Biochemist: What are the two sequences?

Structural biologist: The target is a ClpX-type ZB domain-containing protein from a Deltaproteobacteria bacterium, possibly just one domain: MSDIQEDWRLQGQEWLREELLRYEQYKPQKAGSEHDHCEFCWTRFRTVAKEGVATEGYVTPDRRWICESCYEDFKLLFDWILEI

The starting binder is an antibody Fv, numbered sequentially along each chain: VH: EVQLVESGGGLVQPGGSLRLSCAASGLDIDETSMSWVRQAPGKGLEWVSVFYSGWGTNNADSVKGRFTISRDNSKNTLYLQMNSLRAEDTAVYYCARYRGSLGFIVWGQGTTVTVSS VL: DIQMTQSPSSLSASVGDRVTITCRASQSISVYLNWYQQKPGKAPKLLIYAASLLHSGVPSRFSGSGSGTDFTLTISSLQPEDFAIYYCQETDKRQDVLTFGPGTKVDIK

In silico complex, binder last:
């Protein structure tokens, strides 16, 4: 069994298989709203840079976010479709 | 150029069995998800079954327990084993490359299955 | 399960006309909606994915819009080769099924 199959970040995200992703600067869905989290590691996404915070990453058509490191770690497992 | 060529259709009695084949060229079927979609005469499209690359299979409720999707990577061929056939299974059966949110991006020409006494 | 409907079931129009076809989902599918074209005797072809994104090689006279439950496909200037049946399809993978709409037949006068 590979180390990736035992990764703590993988908790029932099978529905993300073969998802379409775009790389974007983070924008919350509502003005003045809260932050979002990476679907895998829960890293925060915000508009303002801070230690431990992402300001850009990969986003699904329904605006769910995936950080750059989780993208690189899982892109082959999920066979993601990158649209730029 | 990617091509999908279905075969194995024909006339079969209710309760009978058929195995459909889909020979692929220009892509490796072990590297993509593949699906069967059918269309009854004069009717719309109906998804039947999917073989997800690396994630298992799923069948529509209308065929669950009767149809089995499978593949032979050495022959680059997708299969649909159809058992306990019923008149309502009469349709053109298409093989298609499935790419998740992008949908069904490549289709074969179809093979006709007729279930009749 | 998600039910998909399309309107109208058929229409006739002249070359050059603007044509609009609608698709409705029984519950929100966000933007997870595709459009396909099927000509007589042929397999379907993908036109639009993610509600509004044009598939490679599809003429720019085709466009899609909508989100949630209501979606439209527009042909800005109908051409003779656009005689076909148009299907919408939900692609929300959380639903376990891949439901097509019933289709809209477009005839050229």
């Amino acid at each position: 069994m590979s180390d990736i199959q035992e990764d703590w970040r993988l908790q029932g995200q099978e529905w993300l298989r073969e998802e379409l992703l775009r790389y974007e600067q983070y924008k919350p869905q509502k003005a003045g709203s809260e932050h979002d989290h990476c679907e895998f590691c829960w890293t925060r996404f915000r508009t303002v840079a801070k230690e431990g915070v992402a300001t850009e990453g990969y986003v699904t058509p329904d605006r769910r976010w995936i950080c750059e490191s989780c993208y690189e770690d899982f892109k082959l497992l999920f066979d993601w479709i990158l649209e730029i | 150029e990617v091509q999908l060529v279905e075969s194995g259709g024909g006339l079969v009695q209710p309760g009978g069995s058929l195995r459909l084949s889909c020979a692929a060229s220009g892509l490796d079927i072990d590297e993509t998800s593949m699906s069967w979609v059918r269309q009854a005469p004069g009717k719309g499209l109906e998804w039947v079954s999917v073989f997800y690359s690396g994630w298992g299979t799923n069948n529509a409720d209308s065929v669950k327990g009767r149809f089995t999707i499978s593949r032979d990577n050495s022959k680059n061929t997708l299969y649909l084993q159809m058992n306990s056939l019923r008149a309502e299974d009469t349709a053109v059966y298409y093989c298609a490359r499935y790419r998740g949110s992008l949908g069904f991006i490549v289709w074969g020409q179809g093979t006709t299955v007729t279930v009749s006494s | 399960d998600i039910q998909m409907t399309q309107s109208p079931s058929s229409l006739s129009a002249s070359v050059g006309d603007r044509v609009t076809i609608t698709c409705r989902a029984s519950q929100s599918i966000s933007v997870y909606l595709n459009w396909y074209q099927q000509k007589p005797g042929k397999a379907p072809k993908l036109l639009i994915y993610a509600a509004s994104l044009l598939h490679s090689g599809v003429p720019s006279r085709f466009s899609g819009s909508g989100s949630g439950t209501d979606f439209t496909l527009t042909i800005s200037s109908l051409q003779p080769e656009d005689f076909a049946i148009y299907y919408c399809q939900e692609t929300d993978k959380r639903q376990d099924v891949l439901t097509f709409g019933p289709g809209t037949k477009v005839d050229i006068k």

All structures and outcomes here are computed, and none is measured.

Biochemist: Where is the site?

Structural biologist: It spans target residues E14 to R22, T60 to R64 and L76 to E83, mixing acidic loops with hydrophobic helix and strand positions. Residues without a VH or VL label are the target's.

Biochemist: What does VH R99D do, in CDR-H3?

Structural biologist: It scores below the starting design. The arginine forms salt bridges with E18 and D79, hydrogen-bonds to the D79 backbone and lies against I81. The mutant has no reliable pose, but aspartate would plausibly be repelled by those acids.

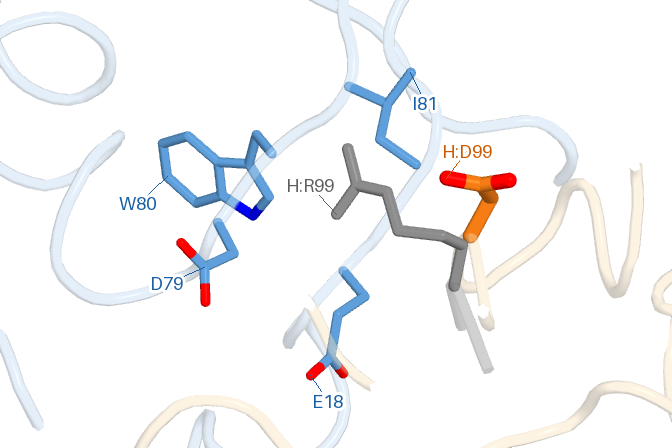
VH R99D near target E18, D79 and I81, with the old side chain gray, the new one orange and target residues blue. Dashes in these pictures mark polar contacts in a single prediction; some don't hold up in repeat predictions, and the text doesn't count them.

Biochemist: And VH G100R with VL Y32R?

Structural biologist: Predicted binding is far weaker. VH G100 only grazes E18, while VL Y32, in CDR-L1, hydrogen-bonds to E19 and D62 and rests against both and P61. Neither arginine can be placed confidently, and either could be responsible.

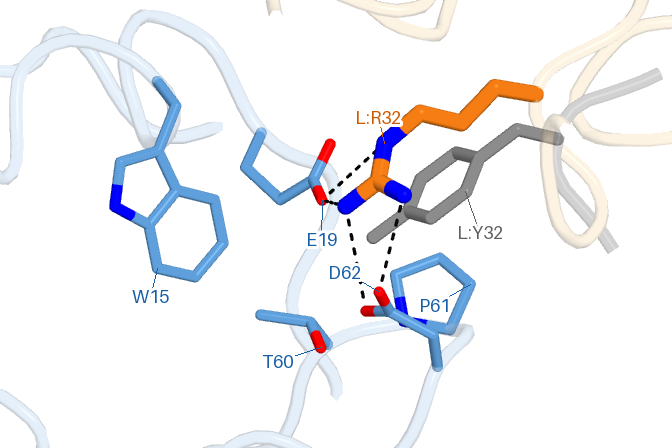
VL Y32R with target E19, P61 and D62.

Biochemist: What about VH G100P alone?

Structural biologist: It scores far below the starting design, again without a dependable pose. Since glycine makes so little contact, I infer that CDR-H3 needs its small size or backbone freedom.

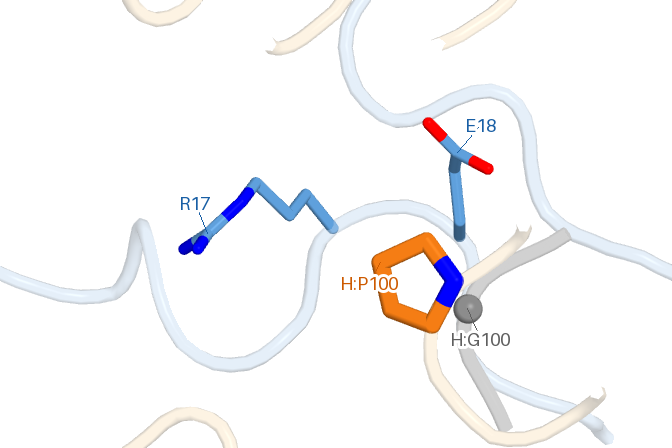
VH G100P beside target R17 and E18.

Biochemist: How do VH G54N and VL L53Y fare together?

Structural biologist: Predicted binding is stronger, making this mutant the incumbent, the best so far. In CDR-H2, asparagine hydrogen-bonds to the backbone of L76 and L77, where glycine had no steady contact. In CDR-L2, tyrosine lies against R22, which leucine only brushed. Hydrogen bonds also appear from VH S53 to D79 and from the VH G100 backbone to E18. Neither replacement can be credited alone.

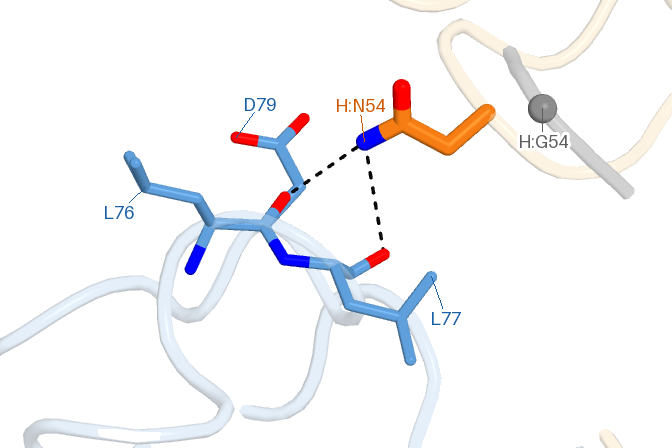
VH G54N with target L76, L77 and D79.

Biochemist: With those in place, what does VH S101T do?

Structural biologist: It scores above the incumbent and is kept. Both residues make a backbone-to-backbone hydrogen bond with E18, hydrogen-bond to E19 and touch L20, while VL Y49 loses its packing against E83. The contacts don't explain the gain, though threonine's branching might steady the loop.

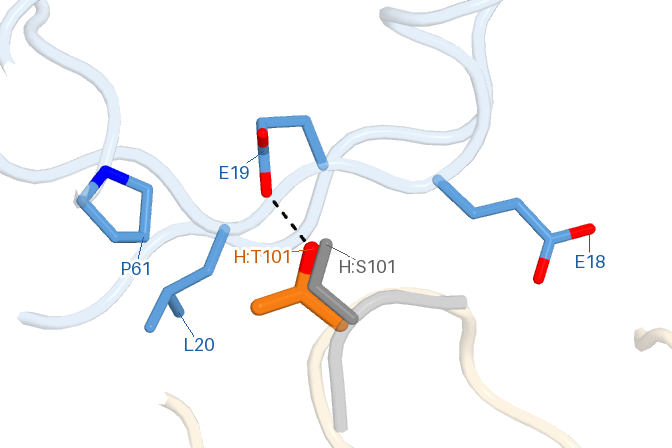
VH S101T among target E18, E19, L20 and P61.

Biochemist: And VH Y98G, in the same loop?

Structural biologist: The mutant scores far below the incumbent. Tyrosine only skims E18, and glycine makes no steady contact. However, VH R99 loses its D79 salt bridge and I81 packing, and VL K93 loses a backbone hydrogen bond to R17, although VL Y49 regains E83. The ring probably supports the shape of CDR-H3.

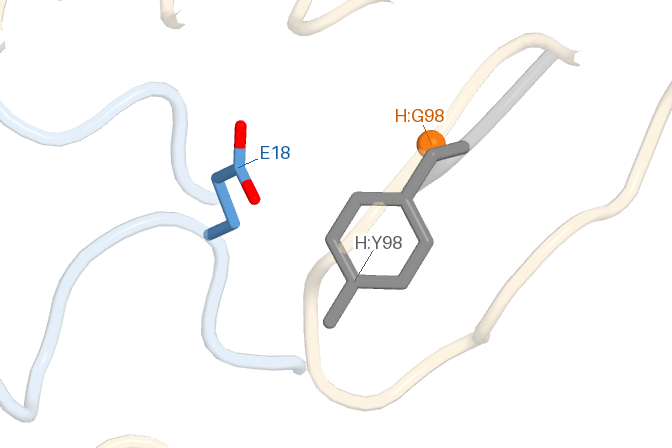
VH Y98G beside target E18.

Biochemist: What happens with VL L98Y, in CDR-L3?

Structural biologist: Predicted binding is stronger, so the tyrosine is carried forward. It merely grazes R17, where leucine had no steady contact. Meanwhile VH R99 recovers its E18 salt bridge and its hydrogen bond to the D79 backbone, and VH T101 bonds to the L20 backbone. VH L102 loses packing on L20, and VL Y49 its hydrogen bond to E83. The benefit may be indirect, through better seating of CDR-H3.

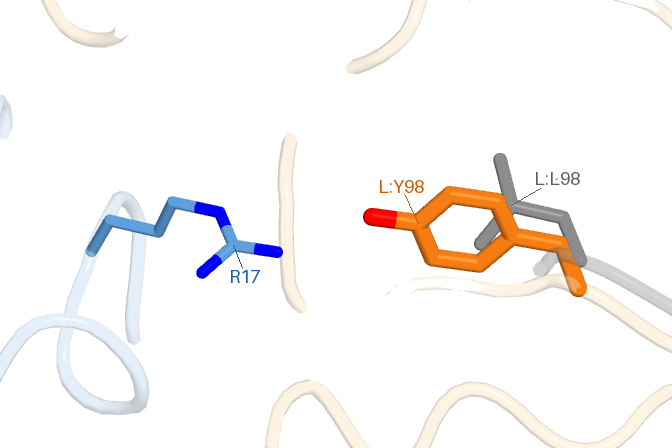
VL L98Y near target R17.

Biochemist: How about VH W55F, in CDR-H2?

Structural biologist: It scores level with the incumbent, which stays. Both rings nestle against E14, R17, L77 and F78. Phenylalanine lacks tryptophan's hydrogen bond to the L77 backbone, while VH N54 gains packing against L77. Aromatic packing seems to matter more than that bond.

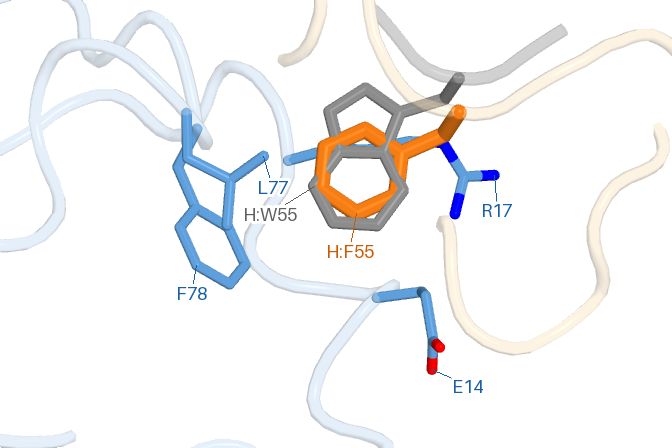
VH W55F against target E14, R17, L77 and F78.

Biochemist: And VH W55F with VL K93Q?

Structural biologist: Predicted binding is about the same, so neither is kept. Phenylalanine packs as before. In CDR-L3, glutamine gives up lysine's salt bridge with E19, but still lies against W15 and R17 and hydrogen-bonds to their backbone. VL Y53 also gains a hydrogen bond to E83. These bonds may offset the lost charge pair.

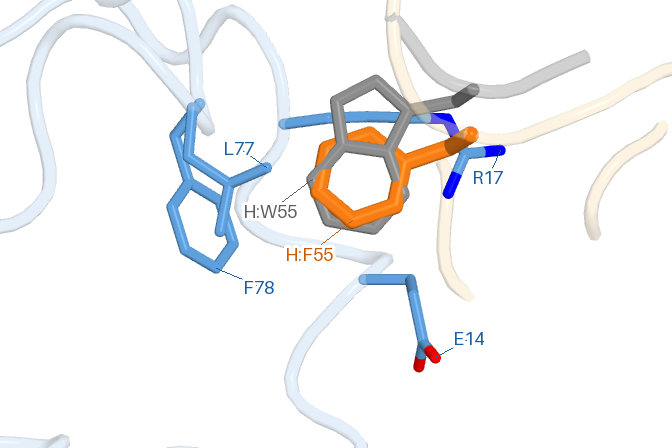
VH W55F with target E14, R17, L77 and F78.

Biochemist: What about VH D30G with VH W55F?

Structural biologist: This pair scores on a par with the incumbent and is set aside. Neither aspartate nor glycine at this CDR-H1 position steadily contacts the target. Phenylalanine again preserves the packing without the hydrogen bond, and VL Y53 again bonds to E83.

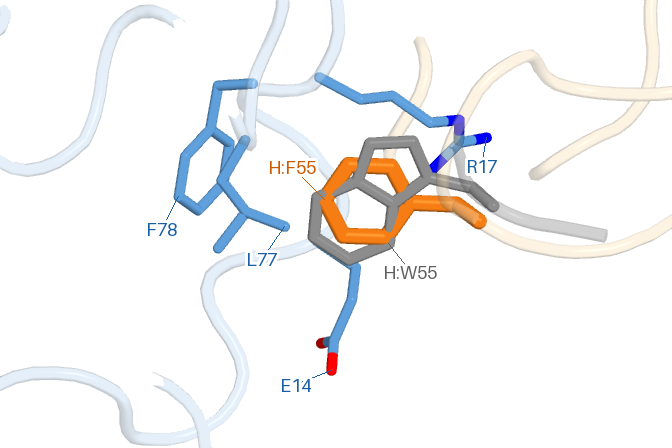
VH W55F beside target E14, R17, L77 and F78.

Biochemist: How do VL Y32E and VL D96E do?

Structural biologist: Predicted binding is weaker. VL E32 loses the tyrosine's hydrogen bonds and packing, and brings negative charge near E19 and D62. In CDR-L3, VL E96 keeps aspartate's salt bridge with R17 and adds packing there. Losing the tyrosine is the likelier cause, though it isn't isolated.

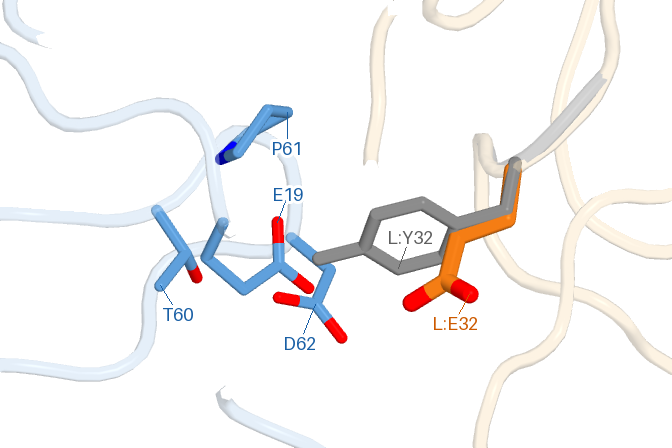
VL Y32E near target E19, P61 and D62.

Biochemist: And VL S52N, in CDR-L2?

Structural biologist: Predicted binding is essentially unchanged, and serine stays. Neither side chain has a lasting contact with the target.

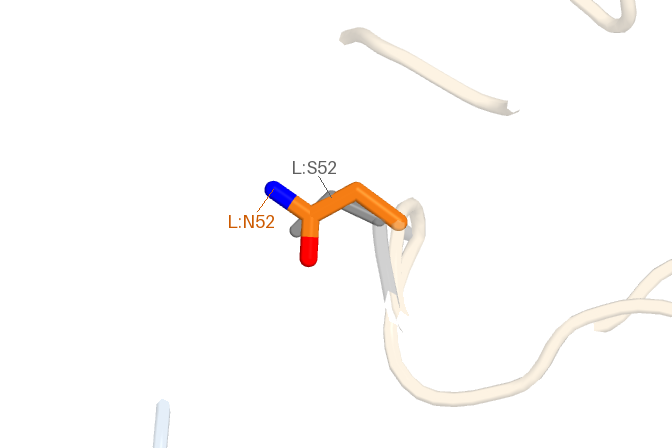
VL S52N, with no target residue close enough to draw.

Biochemist: What about VH T32N, in CDR-H1?

Structural biologist: It scores about even with the incumbent and isn't adopted. Asparagine, like threonine, makes no steady contact there.

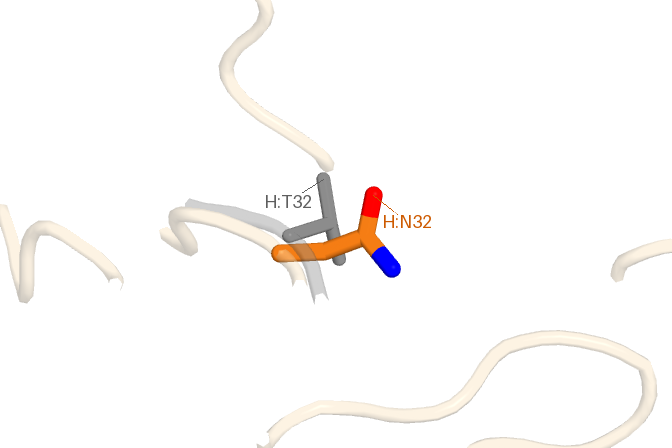
VH T32N, with no target residue near enough to show.

Biochemist: What comes of VL Y32Q with VL K93R?

Structural biologist: The mutant scores below the incumbent. Glutamine keeps a hydrogen bond to E19, but loses the one to D62 and all the ring's packing. Arginine retains lysine's contacts, adding packing on E19 and hydrogen bonds to the W15 and R17 backbone. VL Y53 loses its packing against E83. I suspect the missing ring, but cannot separate the replacements.

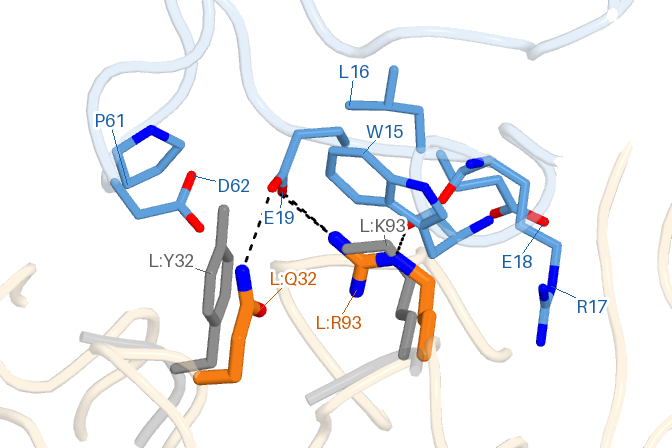
VL K93R and VL Y32Q with target W15, R17, E19, P61 and D62.

Biochemist: And VH N54L?

Structural biologist: Predicted binding holds about steady, and asparagine stays. Leucine forfeits the hydrogen bonds to the L76 and L77 backbone and only brushes those residues and D79. Those bonds therefore appear dispensable.

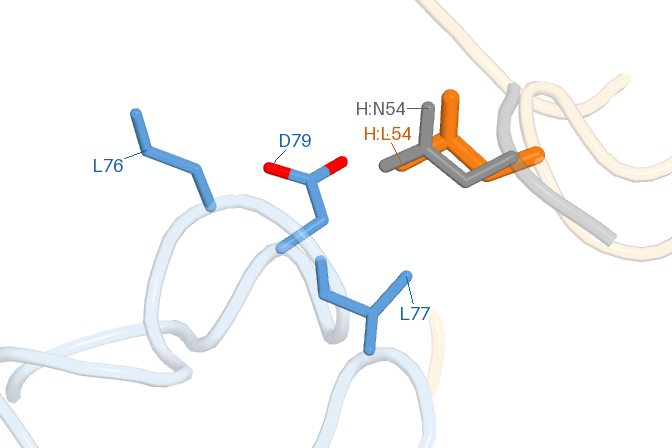
VH N54L near target L76, L77 and D79.

Biochemist: Which design is best overall?

Structural biologist: The one carrying VH G54N, VH S101T, VL L53Y and VL L98Y. It scores far above the start, with a moderately confident predicted interface, in which VL Y53 now lies against L20 and E83.

Its sequences are: VH: EVQLVESGGGLVQPGGSLRLSCAASGLDIDETSMSWVRQAPGKGLEWVSVFYSNWGTNNADSVKGRFTISRDNSKNTLYLQMNSLRAEDTAVYYCARYRGTLGFIVWGQGTTVTVSS VL: DIQMTQSPSSLSASVGDRVTITCRASQSISVYLNWYQQKPGKAPKLLIYAASYLHSGVPSRFSGSGSGTDFTLTISSLQPEDFAIYYCQETDKRQDVYTFGPGTKVDIK

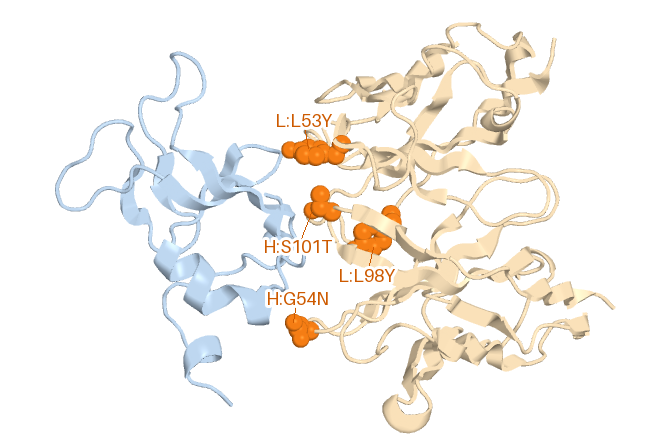
The final complex, with the target pale blue, the binder pale orange and side chains that differ from the start as orange spheres.

Biochemist: So what does this target want from a binder?

Structural biologist: The predictions favor a CDR-H3 shaped to follow E18 to L20: tyrosine as support at VH 98, arginine at VH 99 between E18 and D79, glycine at VH 100 and threonine at VH 101. They favor tyrosine at VL 98 and probably at VL 32, against E19, P61 and D62. Either tryptophan or phenylalanine suits VH 55, beside L77 and F78, and VL 93 tolerates a long polar side chain. VH N54 and VL Y53 help as a pair, though leucine also serves at VH 54.

They argue against acids facing E18 and D79 or E19 and D62, proline at VH 100, and stripping the ring from VH 98, however little it touches the target.